Scientist: The target is y4wH, an uncharacterized protein from Sinorhizobium fredii. Its sequence is: MKHIVATLFGILFATAANAAGDSHVLASFPELERALTTGKPVTVTVDLGMCTPATSDTPSTKTRGGVSIDGYRITSDGTLAFADQHFTIDRDGKPVIQFLRYRIRPDGGAEFTMVVFNVPSYERKGTSRVYKCSIGHGLSFFSSQ

The starting binder is an antibody Fv: VH: QVQLQESGPGLVKPSETLSLTCTVSGFSISDYNWHWVRQAPGKGLEWLGVIYFDGETTYNTPFTSRLTISVDTSKNQFSLKLSSVTAADTAVYYCARSYDGYLDHWGQGTLVTVSS VL: EIVLTQSPDFQSVTPKEKVTITCRASQSVDTFLHWYQQKPDQSPKLLIKHANQLHSGIPSRFSGSGSGTDFTLTINSLEAEDAATYYCQQSKSTPKTFGQGTKLEIK

Where on the target does it sit?

Colleague: The site includes a loop from T55 to T61, a stretch from V116 to R129, and a patch around D92. Binder residues carry HC or LC for heavy or light chain, while unmarked residues are the target's. Numbering is sequential along each chain. All structures and changes in binding here come from computation, not measurement.

Scientist: With the starting design as the baseline, what does HC S30→D + HC D31→Y + LC T94→Y do?

Colleague: Predicted affinity is far lower. In the baseline's CDR-H1, HC S30 hydrogen-bonds to D92 and K125, while HC D31 forms a salt bridge with K125 and hydrogen bonds with N118 and G126. LC T94 has no steady partner. The mutant cannot be placed reliably, so repulsion from D92 and a lost salt bridge are only possible causes.

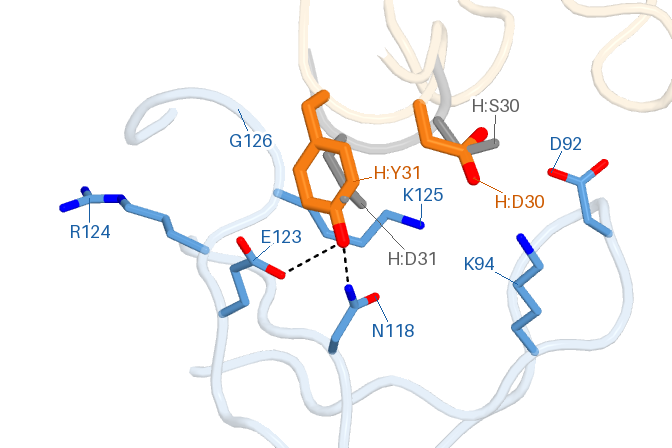
HC D31→Y and HC S30→D are shown with old side chains in gray, new ones in orange, and target residues, including D92, N118 and K125, in blue. Dashes in these pictures mark polar contacts in a single prediction; only those that persist from model to model count as bonds in the text.

Scientist: And HC S30→N + HC D31→K + LC S91→F?

Colleague: That design ranks far worse. HC K31 pairs with E123 but gives up the bonds to N118, K125 and G126, and HC N30 only grazes D92. In CDR-L3, LC F91 rests against S56. The new contacts apparently cannot replace the original network, though no single mutation can be blamed.

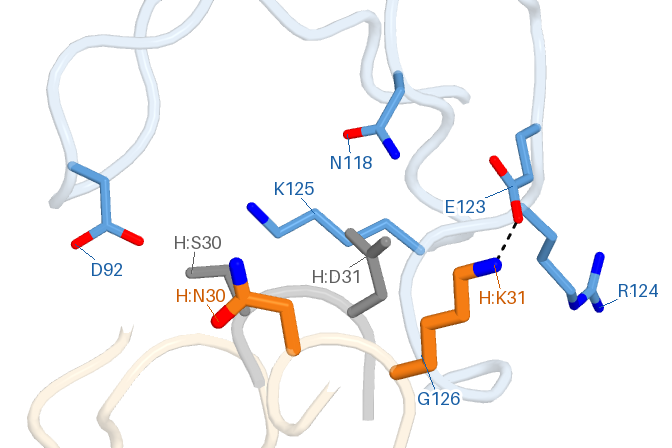
HC D31→K and HC S30→N appear with target D92, N118, E123 and K125.

Scientist: What about HC G101→K alone?

Colleague: It is far less likely to bind, by the model. This CDR-H3 glycine hydrogen-bonds to D57 through its backbone. Lysine might seem a natural partner for that acid, but no dependable complex emerges, so the contacts leave the cause open.

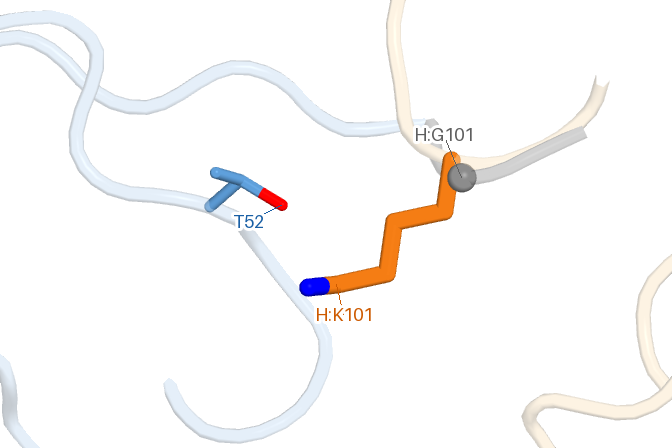
HC G101→K is shown near target T52, with the old binder laid onto the new pose.

Scientist: How does LC K92→Y fare?

Colleague: It scores below the baseline. The CDR-L3 lysine only brushes S56, and tyrosine is similarly loose against T55 and S56. Such faint contacts don't explain the drop.

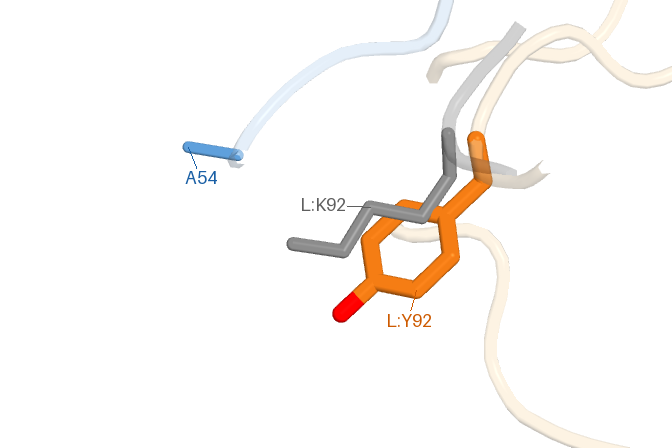
LC K92→Y is drawn with target A54.

Scientist: And HC D54→Q?

Colleague: It is predicted to bind far worse. HC D54, in CDR-H2, forms a salt bridge with R129, and with neutral glutamine the binder has no convincing placement. Since this mutation stands alone, it suggests that the charge pair is an anchor.

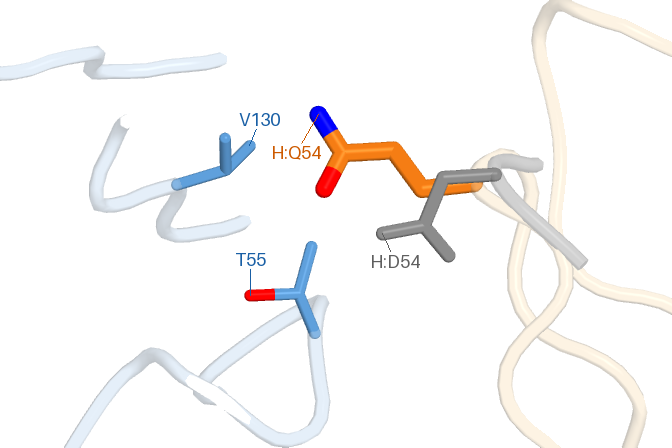
HC D54→Q is shown with target T55 and V130, the old binder overlaid on the new pose.

Scientist: What happens with LC S93→A?

Colleague: Predicted affinity is about the same. Neither residue keeps a hold on the target, so this hydroxyl seems dispensable. A hydrogen bond from framework residue HC T73 to D92 disappears without evident cost.

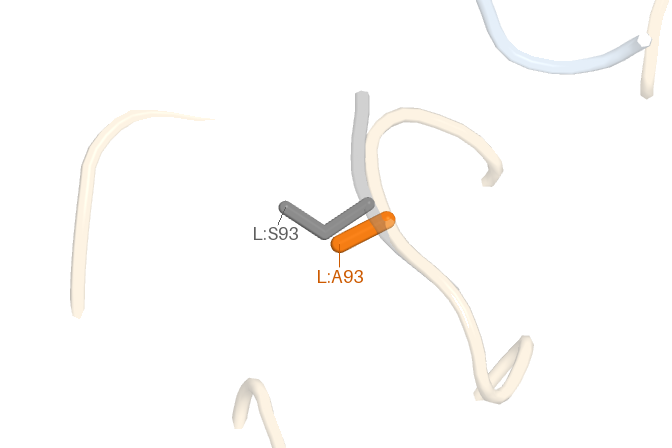
LC S93→A is shown with no target residue close enough to draw.

Scientist: And LC S91→A?

Colleague: It ranks about level. A glancing contact with S56 becomes a backbone hydrogen bond. Elsewhere, HC D54 gains contact with G10, and HC D100 loses its backbone bond to D57. The starting design remains the baseline.

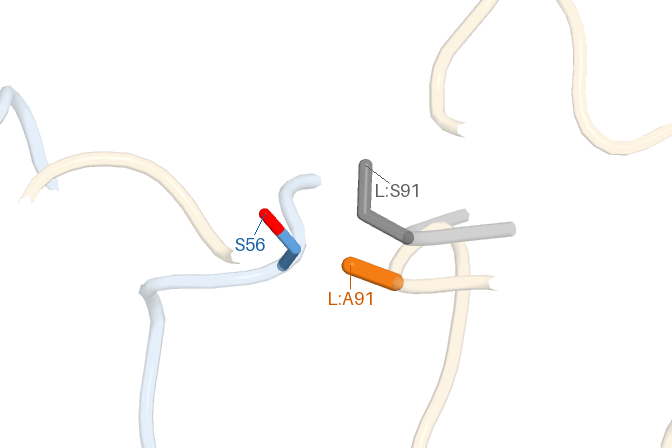
LC S91→A appears beside target S56.

Scientist: What does HC Y99→H do?

Colleague: Predicted affinity is higher, and this becomes the baseline. The CDR-H3 tyrosine lies against T127, whereas histidine only skims R124. Around it, however, HC N33 gains a hydrogen bond to T127, HC D100 a salt bridge with R124, and LC K92 a backbone bond with S56. The smaller ring may let its neighbors settle better, although HC E56 leaves P59.

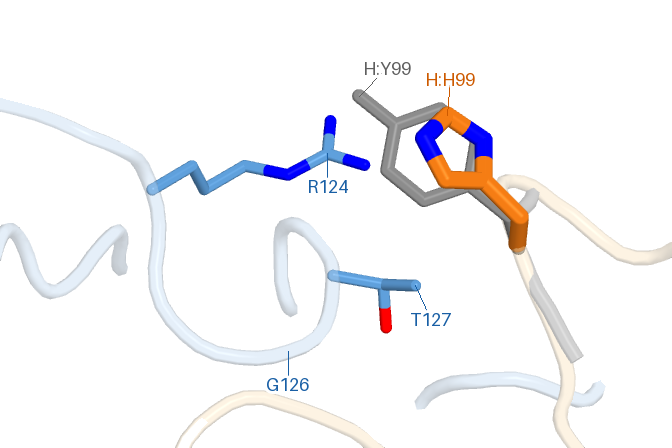
HC Y99→H is drawn with target R124, G126 and T127.

Scientist: What about LC K92→Y on this baseline?

Colleague: Here it scores about the same and is not kept. The backbone bond with S56 gives way to light contact with A54, T55, S56 and K132. A mutation's effect can evidently depend on its background.

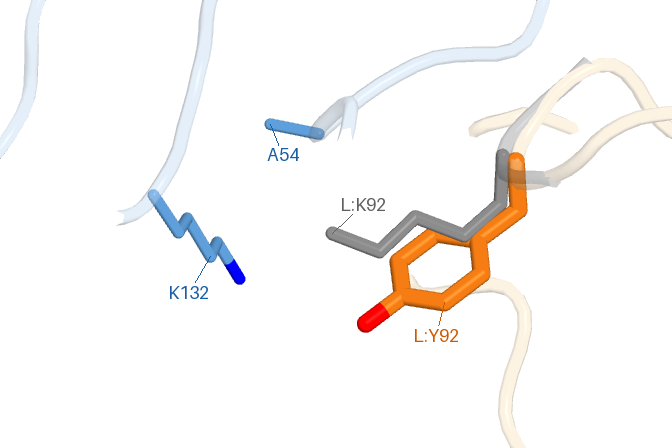
LC K92→Y appears with target A54 and K132.

Scientist: And LC T94→L + LC K96→W?

Colleague: Predicted binding is essentially unchanged, so the baseline stays. LC K96 has a salt bridge with D57 and a hydrogen bond to S56. Tryptophan keeps the bond to S56, and both new side chains press against that serine. Added packing may offset the lost charge pair.

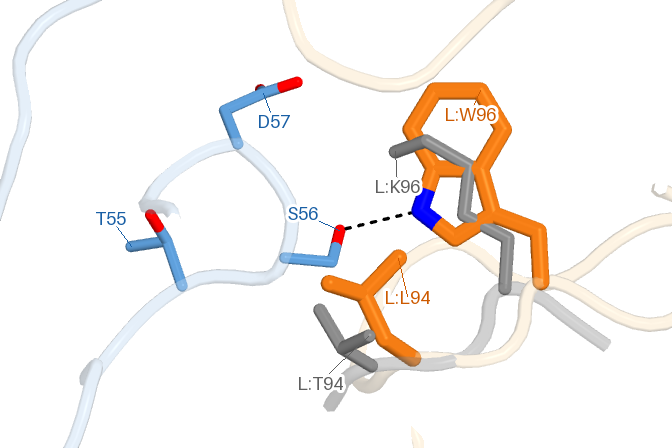
LC K96→W and LC T94→L are shown with target T55, S56 and D57.

Scientist: How about HC Y52→E + HC G101→F + LC K96→S?

Colleague: That scores far below the baseline. All three original residues contact D57, with HC Y52 also lying against P59. There is no trustworthy new structure, but placing an acid by D57 while removing its lysine partner is plausibly unfavorable. The individual effects can't be separated.

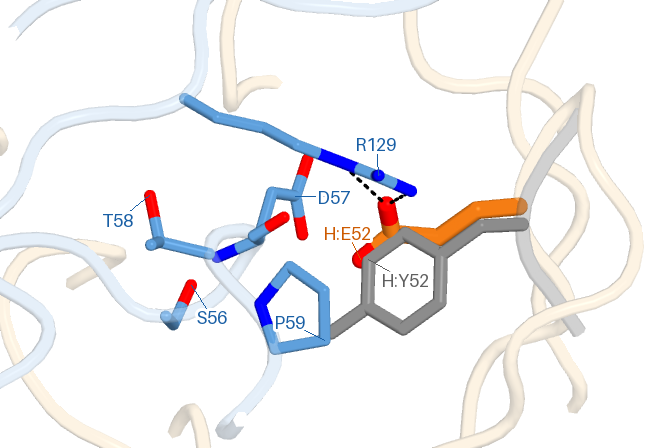
HC Y52→E is drawn with target D57, P59 and R129.

Scientist: What comes of HC T58→G + LC F32→K + LC K96→P?

Colleague: It ranks slightly better, and all three mutations join the baseline. HC G58 loses a faint contact with P59, LC K32 in CDR-L1 sits more snugly against T55, and LC P96 leans on S56 in place of lysine's polar bonds. HC Y52 gains a hydrogen bond to S56, and HC D100 to T127. No mutation earns the credit alone, but the D57 salt bridge again looks replaceable.

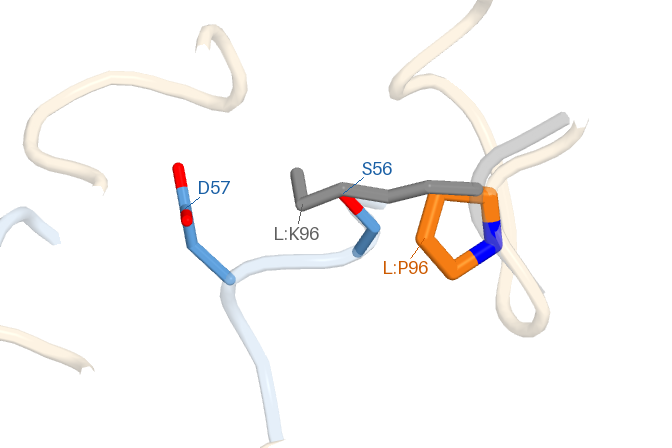
LC K96→P appears beside target S56 and D57.

Scientist: And HC F53→Y + HC E56→D + HC H99→S?

Colleague: Predicted affinity is lower. HC F53 nestles against V116, K125, G126 and R129, and tyrosine loses the hydrophobic V116 contact. HC S99 lacks the bond that histidine now makes to the G126 backbone, and hydrogen bonds to D92 go too. HC D56 trades P59 for a salt bridge with R129, apparently too little compensation.

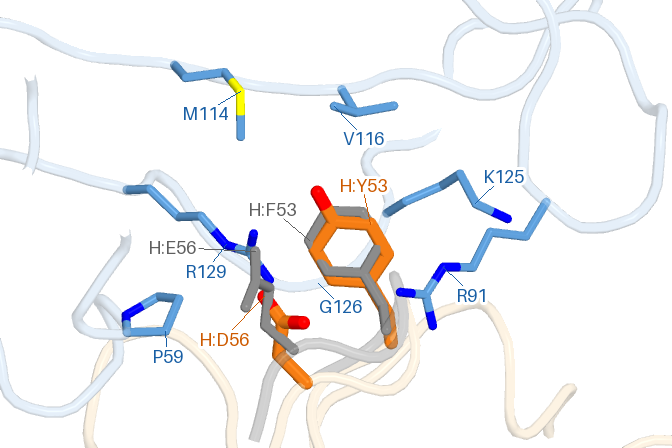
HC F53→Y and HC E56→D are shown with target P59, V116 and R129.

Scientist: What about HC S30→W + HC D54→Y + HC G55→Q?

Colleague: By the model, it is much less likely to bind. HC W30 still bonds to D92, and HC Q55, like glycine, hardly reaches R91. HC Y54 loses the salt bridge with R129, although HC E56 picks one up. That fits a need for the acid at HC position 54 specifically, without isolating it.

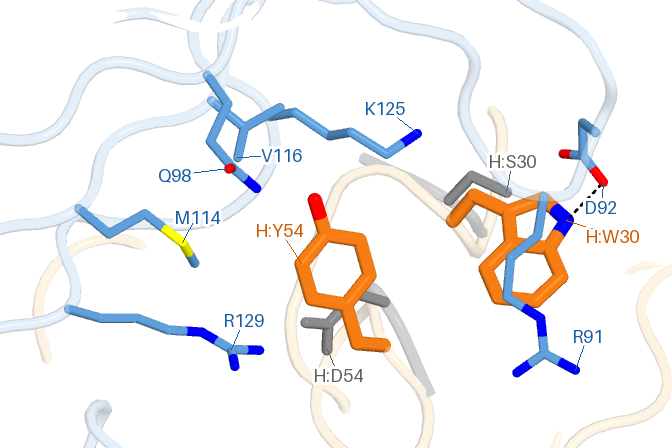
HC D54→Y and HC S30→W are drawn with target R91, D92 and R129.

Scientist: How does HC D31→Y + HC G101→N do?

Colleague: It ranks worse. HC Y31 keeps the bonds to N118 and G126 but merely lies against K125. HC N101 retains D57 and adds a hydrogen bond to T55. The lost K125 salt bridge may outweigh that gain, though HC T73 also lets go of D92.

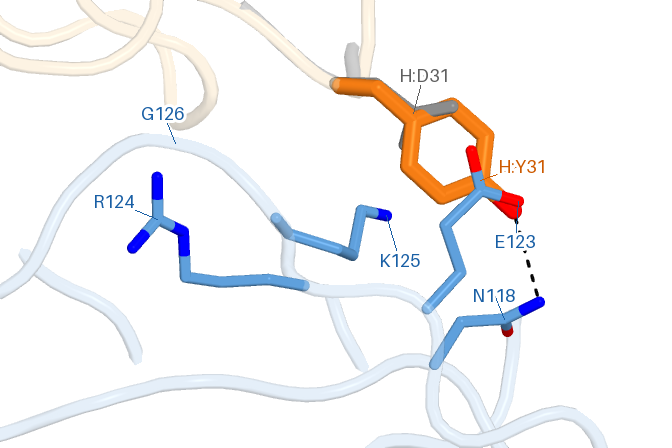
HC D31→Y appears with target N118, E123, K125 and G126.

Scientist: And HC D31→N + LC S91→F?

Colleague: It is predicted to bind worse. HC N31 hydrogen-bonds to N118, E123, K125 and G126, but has no charge for a salt bridge. That points to the value of the acid, although LC F91, which trades some backbone bonding with S56 for packing, could contribute.

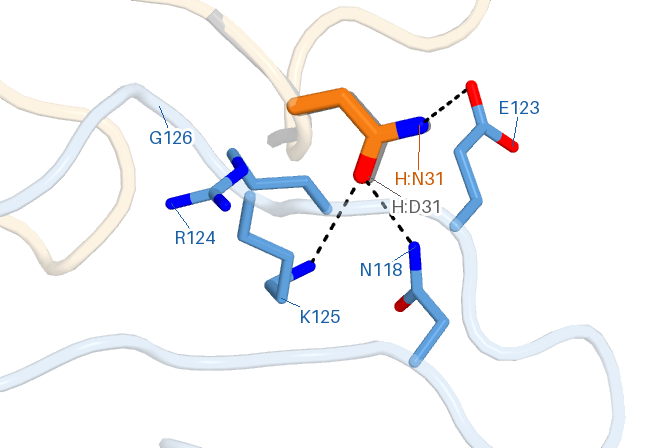
HC D31→N is shown with target N118, E123, K125 and G126.

Scientist: What does HC G101→Y + LC P96→W do?

Colleague: It scores slightly above the baseline, and both mutations are kept. HC Y101 gives up the backbone bond to D57, but lies against D57 and T127 and hydrogen-bonds to T55, so a large side chain can fit here. LC W96 hydrogen-bonds to S56, where proline offers only packing. HC H99 also draws closer to R124. Either mutation could supply the gain.

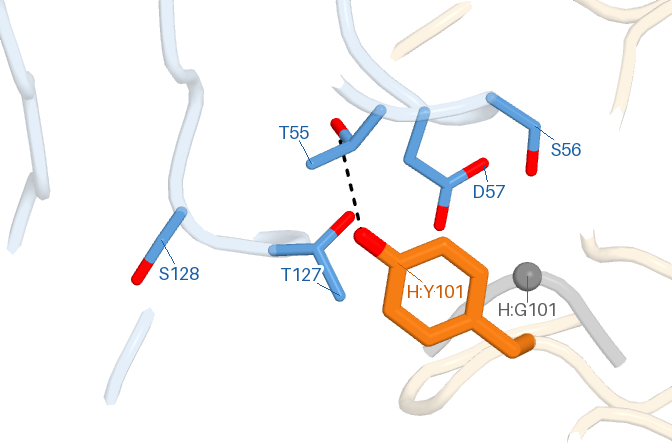
HC G101→Y is drawn with target T55, D57 and T127.

Scientist: Which design is best overall?

Colleague: That one, carrying HC T58→G + HC Y99→H + HC G101→Y + LC F32→K + LC K96→W. It ranks far better than the start, and its interface is predicted with confidence. Its sequence is: VH: QVQLQESGPGLVKPSETLSLTCTVSGFSISDYNWHWVRQAPGKGLEWLGVIYFDGETGYNTPFTSRLTISVDTSKNQFSLKLSSVTAADTAVYYCARSHDYYLDHWGQGTLVTVSS VL: EIVLTQSPDFQSVTPKEKVTITCRASQSVDTKLHWYQQKPDQSPKLLIKHANQLHSGIPSRFSGSGSGTDFTLTINSLEAEDAATYYCQQSKSTPWTFGQGTKLEIK

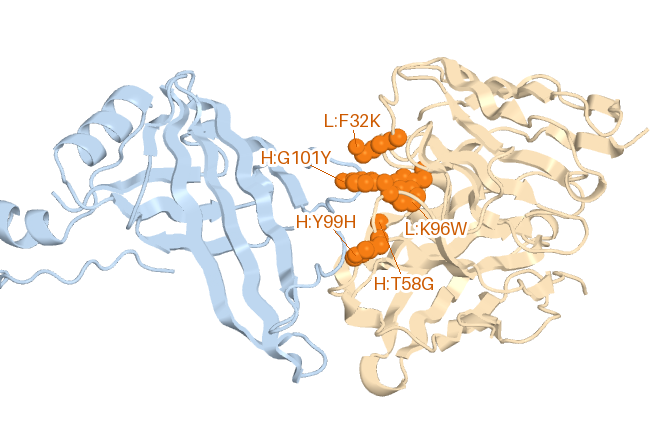
The whole final complex is shown with the target in pale blue, the binder in pale orange, and side chains that differ from the start as orange spheres.

Scientist: So what does this target want from a binder?

Colleague: The predictions favor acids at HC D31 and HC D54, facing K125 and R129, with small, polar HC S30 beside D92. They favor keeping the aromatic HC Y52 against D57 and P59, and HC F53 against V116. Histidine at HC position 99 gives the clearest isolated gain. Rings that can hydrogen-bond, HC Y101 and LC W96, together suit T55 and S56, with a slight benefit.

They disfavor designs that remove either anchoring acid, put lysine at HC position 101, or bring an acid toward D92 or D57, although only the HC D54 and HC G101 lessons rest on single mutations. The substitutions at LC positions 91 to 93 offer no predicted gain.